The target is an HTH asnC-type domain-containing protein.

Target sequence: MPTLDNTDRKIVRALRRDGRITNVALAAEVGLSASACLRRVQMLEEGGTIRGYTAIIAGPEGRDGHVVIVRISLERQTEDVLRRFEAEVLKHPEIRECYLMTGEEDYLLRLEAAGAGDYERIHKEVLSRLPGVQRINSSFAIRSVL

Starting minibinder: SEVYVLEQPNGVKILVREEPVDDEEARELYAQQLEYVRKIQASDDEEEKERYFAKLRALMRRFRVLLRELARRRNQ

Backbone model:
């Protein structure tokens, strides 16, 4: 991965904040001409530093969902058990992210739930059905700081 | 300490980081995990990367088992 200079770092920071910033505004913010800024952004895209753009979509009922962090320990850590667990996880869009971990837990999941009732449904219908689970520990985010 | 996040083709991510454990075997297993992180990051060959992912997963399993054993011994 190429080393970013200070100008490229400013471009990336601005795009992280607002992926729809106009090129004119971005150029002004980072101290470049519009043409130089466009070329810099194109180079970051072609070089793989910018991997894509996406929209942040509101959850059901037009509200941000509650973030729930779920830590999972499996009964065994053999490859077949991991594969079966992951296959089931991937079936459920309520599970937004899944990380295979290096610590005492095997997996960390990030879920979005509309409220306590929705989480109870997810727990009953999704989490309790995950194969090979020894322990589940859920932590609810009070708020998102970013 | 640094954190490495690698995305597997199926979308499940792997998080590798150092655990602050005073044990030489644990430090060695972490160093071995980093070796495969570097190999994965440097490889352009998808088949080769999959072999490296498999090795990394096996090392992570051994590391986790060791951490659990060390925690158990501290409770005895």
């Amino acid at each position: 991965m190429p080393t970013l200079d200070n100008t490229d770092r400013k471009i990336v920071r601005a795009l992280r904040r607002d992926g729809r910033i106009t090129n004119v505004a971005l150029a002004a913010e980072v101290g470049l001409s519009a043409s130089a800024c466009l070329r810099r952004v194109q180079m970051l895209e072609e070089g793989g530093t910018i991997r894509g753009y996406t929209a942040i979509i509101a959850g059901p009922e037009g509200r941000d969902g509650h973030v729930v962090i779920v830590r999972i320990s499996l009964e065994r850590q053999t490859e077949d058990v991991l594969r079966r667990f992951e296959a089931e996880v991937l079936k459920h869009p309520e599970i937004r992210e899944c990380y295979l971990m290096t610590g005492e837990e095997d997996y960390l999941l990030r879920l979005e739930a509309a409220g306590a009732g929705d989480y109870e449904r997810i727990h009953k219908e999704v989490l309790s059905r995950l194969p090979g689970v020894q322990r589940i520990n859920s932590s609810f985010a009070i708020r998102s700081v970013l | 300490s640094e954190v490495y996040v690698l995305e597997q083709p199926n979308g499940v991510k792997i998080l590798v980081r150092e655990e602050p454990v005073d044990d030489e075997e644990a430090r060695e297993l972490y160093a071995q995990q980093l070796e495969y992180v570097r190999k994965i990051q440097a490889s352009d060959d998808e088949e080769e990367k999959e072999r490296y992912f498999a090795k990394l997963r096996a090392l992570m399993r051994r590391f986790r088992v060791l951490l659990r054993e060390l925690a158990r011994r501290r409770n005895q």

All structures and binding outcomes here are model predictions, and experiments could show otherwise.

## Mutant 1

On the binder's second strand, Lys13 salt-bridges target Glu97 and touches Tyr99, while Leu15 lies against target Met101. Both pair with the target's backbone. Is Lys13→Met + Leu15→Phe worth synthesizing, judging by predicted affinity?

No, it is predicted to bind far worse, and no reliable bound structure emerges. The lost charge or the added bulk could be responsible.

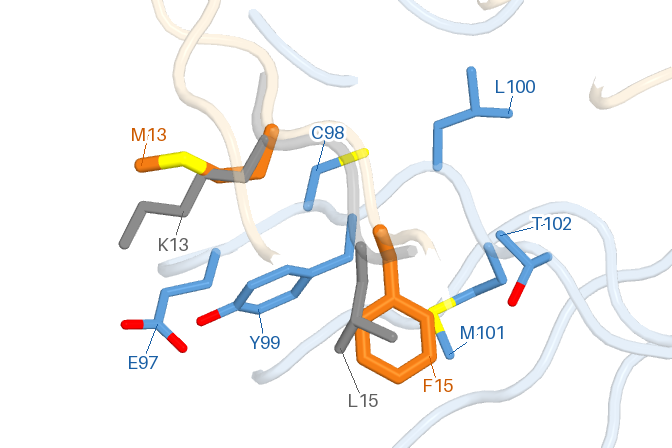
Lys13→Met + Leu15→Phe laid onto the earlier pose near target Glu97 to Thr102, with old side chains gray, new ones orange and target residues blue. Dashes in these pictures mark polar contacts in a single prediction; the text counts only contacts that most of the models share.

## Mutant 2

Binder loop residue Arg17 grazes target Thr102. Arg64, on the second helix, salt-bridges target Asp106 and hydrogen-bonds to Met101's backbone. Which is predicted to bind more strongly, Arg17→Met + Arg64→Phe or the incumbent, the best design so far?

The incumbent, by a wide predicted margin. The mutant cannot be placed confidently, perhaps because phenylalanine makes neither of Arg64's polar bonds.

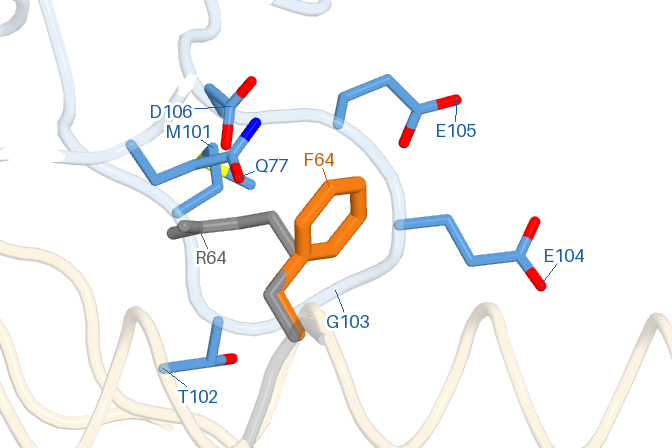
Arg64→Phe laid onto the earlier pose beside target Met101 to Asp106.

## Mutant 3

Binder Leu15 pairs with target Leu100 and rests on Met101. Does Leu15→Glu strengthen, weaken or preserve predicted binding?

It weakens it, by this estimate, and leaves the pose uncertain. In this setting, a charge may be a poor substitute for hydrophobic contact.

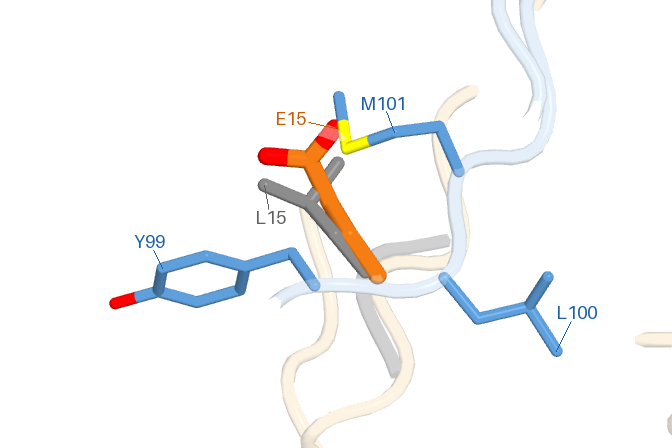
Leu15→Glu near target Tyr99, Leu100 and Met101.

## Mutant 4

Binder Arg64 holds target Asp106 and the Met101 backbone. How does binding shift, if at all, with Arg64→Lys?

Predicted binding shifts upward, and this mutant becomes the incumbent. Lysine keeps both interactions and adds hydrogen bonds to the backbone of target Gly103 and Glu105. Its compact charged tip seems to suit this loop's carbonyls, outweighing the loss of binder Phe63's contact with Thr102 and Arg68's bridge to Asp106.

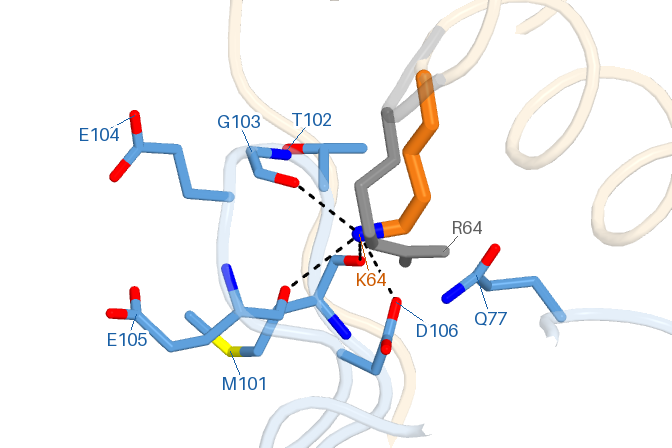
Arg64→Lys beside target Met101 to Asp106.

## Mutant 5

On the binder's second helix, Met60 rests against target Leu100 and Thr102, while Phe63 has no lasting contact. Does Met60→Gln + Phe63→Tyr weaken computed binding?

No, the model has it strengthening, so both replacements stay. Gln60 only brushes target Leu100, Met101 and Thr102, and Tyr63 brushes Thr102. Binder Arg17 and Arg57 gain packing, while Arg61 and Lys64 lose some contact. These shifts offer no clear explanation.

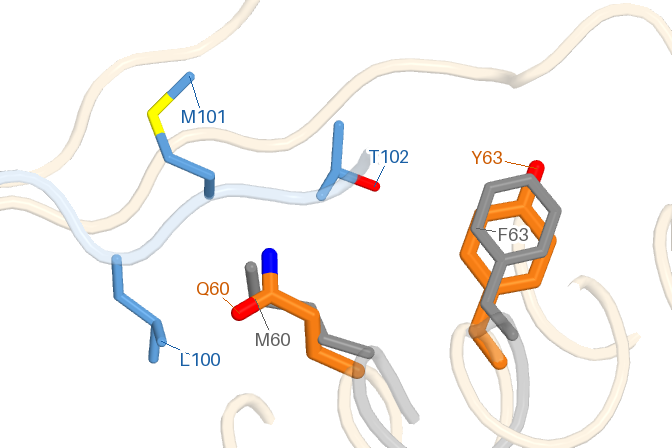
Met60→Gln + Phe63→Tyr near target Leu100, Met101 and Thr102.

## Mutant 6

Binder loop residue Glu19 lightly touches target Thr102 and Gly103. How would Glu19→Met change engagement with the target?

It strengthens modelled engagement and is carried forward. Met19 settles against Thr102, which also gains hydrogen bonds from binder Gln60 and the Leu15 backbone. Removing a negative charge near the target's acidic loop may help.

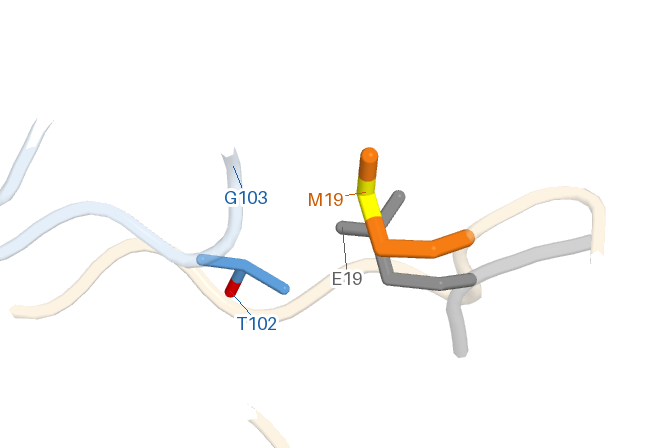
Glu19→Met beside target Thr102 and Gly103.

## Mutant 7

Binder Val16 grazes target Thr102, and Gln60 hydrogen-bonds to it. Helical Arg57 bridges target Glu79 and Glu86 and lies against Arg83 and Leu100. Is Val16→Phe + Arg57→His + Gln60→Asn worth making?

No, it is expected to bind much worse, with no dependable pose. The shorter residues at 57 and 60 may fall short of their partners, though no replacement is isolated.

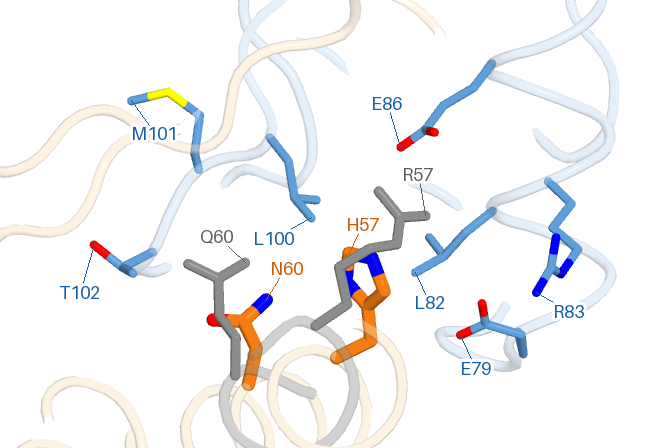
Arg57→His + Gln60→Asn near target Glu79, Glu86, Leu100 and Thr102.

## Mutant 8

Binder Leu15 touches target Met101 and bonds through its backbone to Leu100 and Thr102. Arg17 skims Thr102, and Gln33, on the first helix, makes no steady contact. How does Leu15→Glu + Arg17→Ser + Gln33→Leu rank against the incumbent?

The mutant appears stronger in the prediction and takes over. Glu15 keeps the old contacts and adds backbone and side-chain hydrogen bonds with Thr102. Ser17 still skims that residue, Leu33 stays off the interface, and binder Met19 loses its packing.

Leu15→Glu did worse alone on the starting design, so its value may depend on its companions or on the replacements adopted since.

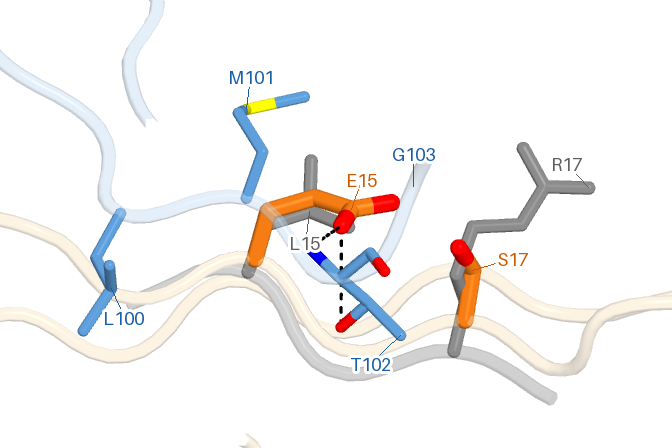
Leu15→Glu + Arg17→Ser near target Leu100 to Gly103.

## Mutant 9

Binder Glu15 makes several hydrogen bonds with target Thr102, while loop residue Asp22 has no persistent contact. Does Glu15→Leu + Asp22→Glu strengthen, weaken or preserve modelled binding?

It weakens it sharply, by this estimate, and no trustworthy pose remains. Leucine's side chain cannot hydrogen-bond, which suggests glutamate now matters here, although Asp22→Glu may contribute.

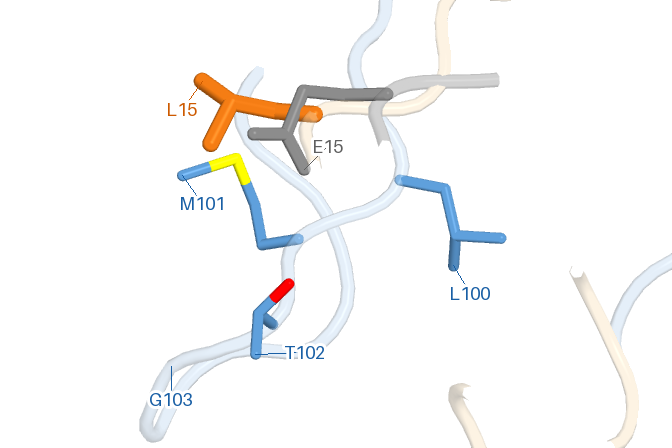
Glu15→Leu near target Leu100 to Gly103.

## Mutant 10

Binder Arg57 bridges target Glu79 and Glu86 and contacts Arg83 and Leu100. How does binding shift with Arg57→Lys?

It shifts downward in the model. Lys57 retains only the Leu100 contact and loses both salt bridges. Arginine's longer reach and broad tip probably let it span the two glutamates, so charge alone seems insufficient.

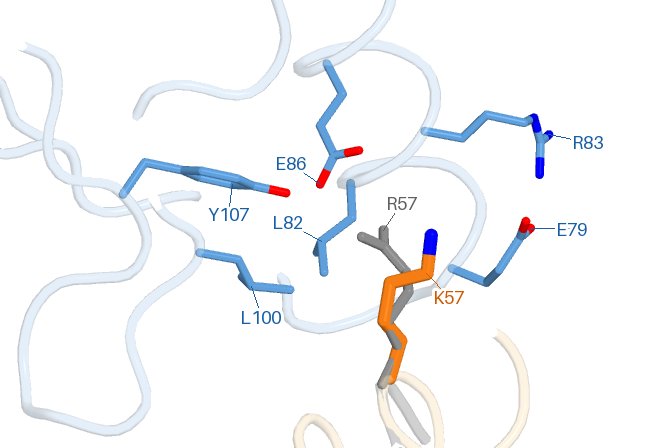
Arg57→Lys among target Glu79, Arg83, Glu86 and Leu100.

## Mutant 11

Binder Lys13 bridges target Glu97, Gln60 touches Leu100 and bonds to Thr102, and Arg61 leans on Gln77. Is Lys13→Arg + Gln60→Thr + Arg61→His expected to weaken binding?

Yes, severely, according to the prediction, which finds no convincing pose. Position 13 keeps its charge, so its altered shape or the shorter helix residues could be to blame.

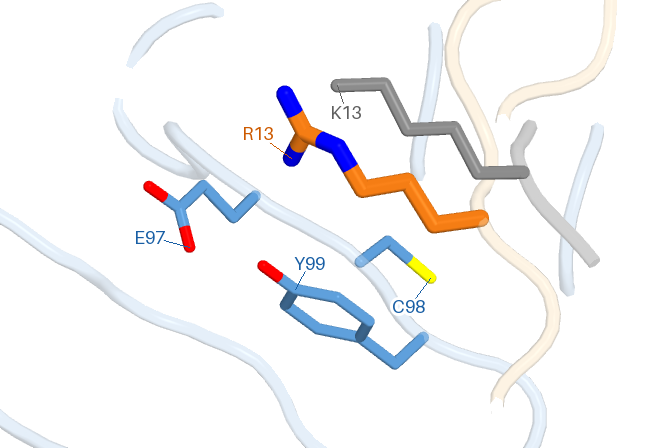
Lys13→Arg beside target Glu97, Cys98 and Tyr99.

## Mutant 12

Binder Lys64 bridges target Asp106, touches Thr102 and bonds to the backbone of Met101, Gly103 and Glu105. How would Lys64→Tyr change engagement?

It greatly weakens computed engagement, leaving the binder's placement unresolved. A rigid, neutral ring probably cannot substitute for a positive tip surrounded by oxygens, consistent with the earlier phenylalanine mutant.

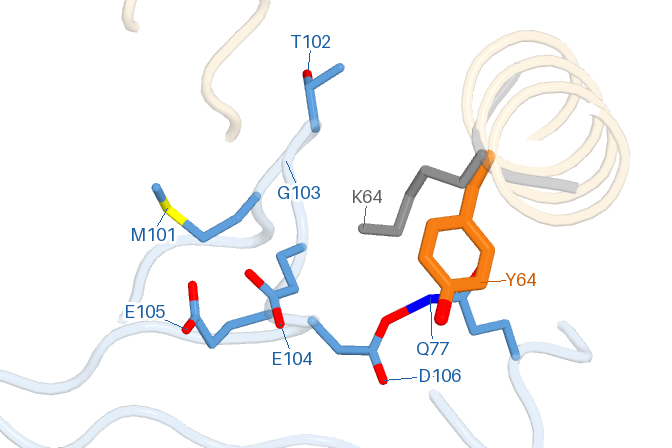
Lys64→Tyr laid onto the earlier pose beside target Met101 to Asp106.

## Mutant 13

Binder Lys13 bridges target Glu97, lies along Tyr99 and pairs with the backbone of Cys98 and Leu100. Is Lys13→Trp worth synthesizing?

No, it is expected to bind far worse, and the model settles on no firm pose. Tryptophan removes the charge and may crowd the paired strands.

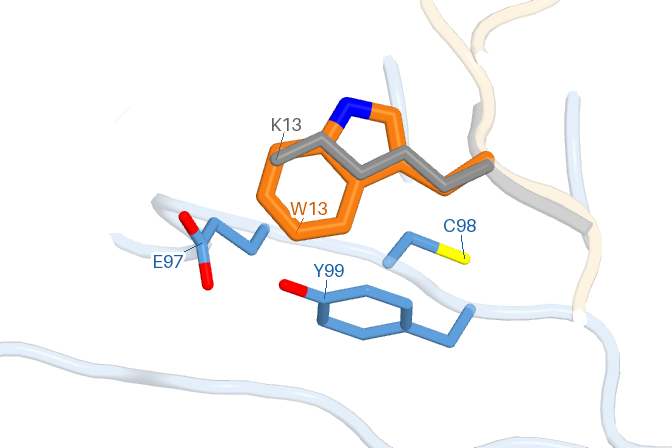
Lys13→Trp laid onto the earlier pose near target Glu97, Cys98 and Tyr99.

## Mutant 14

Binder Glu15 bonds to target Thr102, Arg57 bridges Glu79 and Glu86, and Arg61 touches Gln77. Which is expected to bind more strongly, Glu15→Gln + Arg57→Glu + Arg61→Lys or the incumbent?

The incumbent is predicted to be far stronger, and the mutant has no credible pose. An acid at 57 would likely repel both target glutamates, though the other replacements may share the blame.

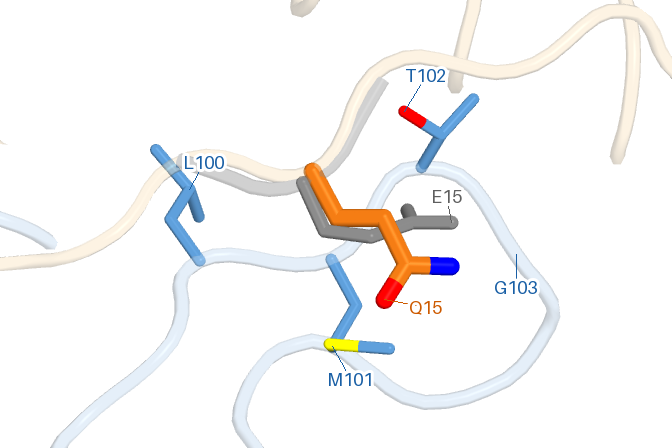
Glu15→Gln laid onto the earlier pose near target Leu100 to Gly103.

## Mutant 15

Val5, on the binder's first strand, rests against target Tyr99. Does Val5→Ile strengthen, weaken or preserve computed binding?

It roughly preserves it, by this estimate, so the incumbent stays. Ile5 makes the same contact, and its extra carbon apparently adds little.

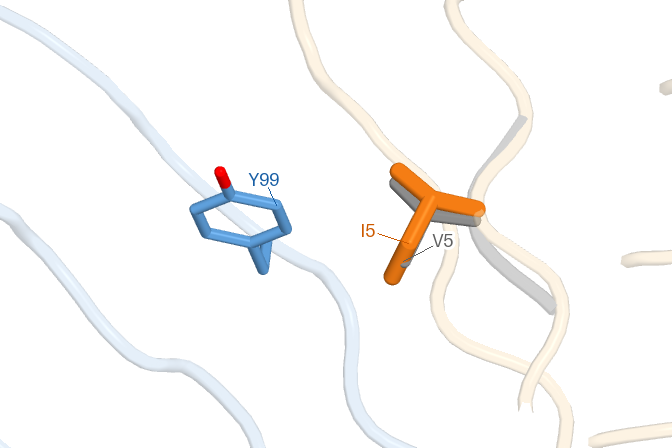
Val5→Ile beside target Tyr99.

## Mutant 16

Binder Lys13 and Lys64 bridge target Glu97 and Asp106 respectively, while Arg61 touches Gln77. How does binding shift with Lys13→Tyr + Arg61→Thr + Lys64→Tyr?

Predicted binding falls steeply, with no well-defined complex. Both lysine salt bridges become impossible, and Lys64→Tyr was already very damaging alone.

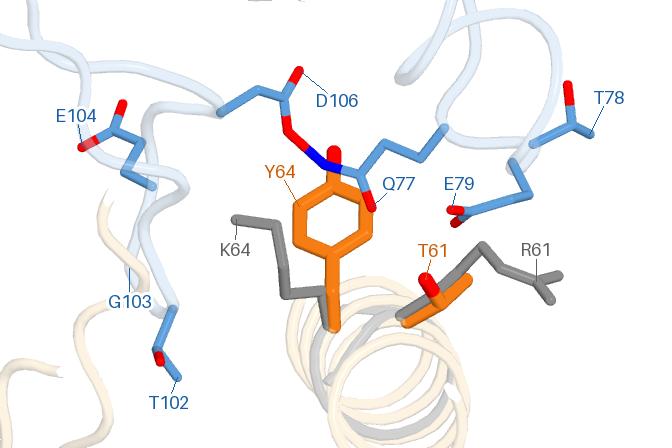
Lys64→Tyr + Arg61→Thr laid onto the earlier pose near target Gln77, Thr102 and Asp106.

## Mutant 17

Binder Tyr63 now lies against target Thr102. Does Tyr63→Ala weaken modelled binding?

Yes, the predicted loss is large, and the pose becomes unreliable. One contact hardly explains so much, so the ring may also support the binder's own fold.

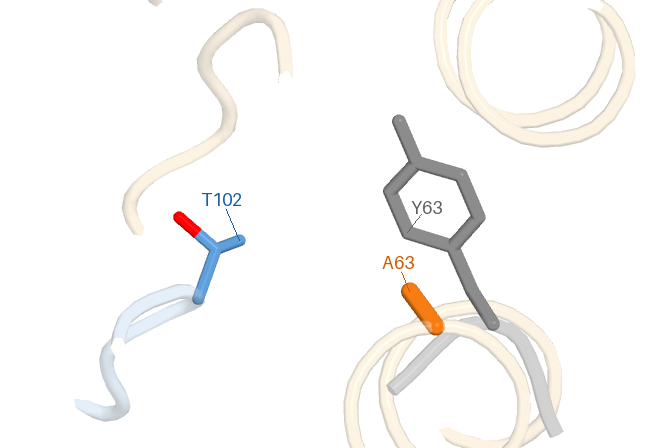
Tyr63→Ala beside target Thr102.

## What the predictions favor

The best design overall is mutant 8, which carries Leu15→Glu + Arg17→Ser + Glu19→Met + Gln33→Leu + Met60→Gln + Phe63→Tyr + Arg64→Lys. It is predicted to bind far better than the start, with a confidently modelled interface.

Final sequence: SEVYVLEQPNGVKIEVSEMPVDDEEARELYAQLLEYVRKIQASDDEEEKERYFAKLRALQRRYKVLLRELARRRNQ

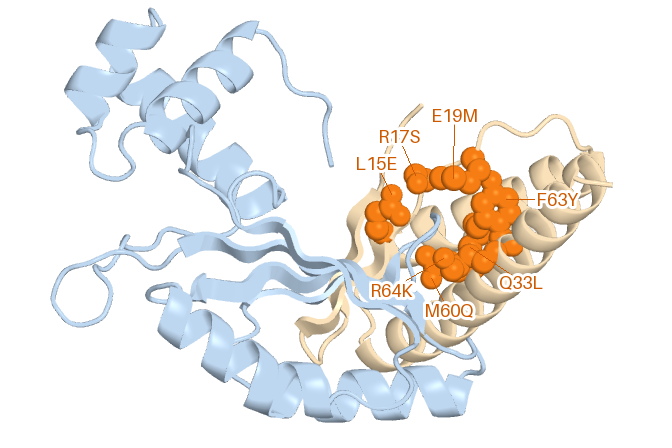
The final complex, with the target pale blue, the binder pale orange and side chains that differ from the start as orange spheres.

The predictions favor a binder strand paired with target Cys98 to Thr102. Hydrophobic residues support it: binder Val5 (or isoleucine) on Tyr99, Val12 near Leu90, and Ile14 on Leu100. Around target Thr102, they favor hydrogen bonds from Gln60 and, in the final context, Glu15, with Tyr63's ring alongside.

The target's acids call for particular positive side chains on the binder: lysine at 13 for Glu97, arginine at 57 for Glu79 and Glu86, and lysine at 64 for Asp106 and the neighboring backbone. Arg68 also reaches Asp106.

The predictions argue against aromatic rings at 13 or 64, alanine at 63, and treating lysine and arginine as interchangeable. Shortening Gln60 or replacing Arg61 also looks risky, although those changes appear only in combinations.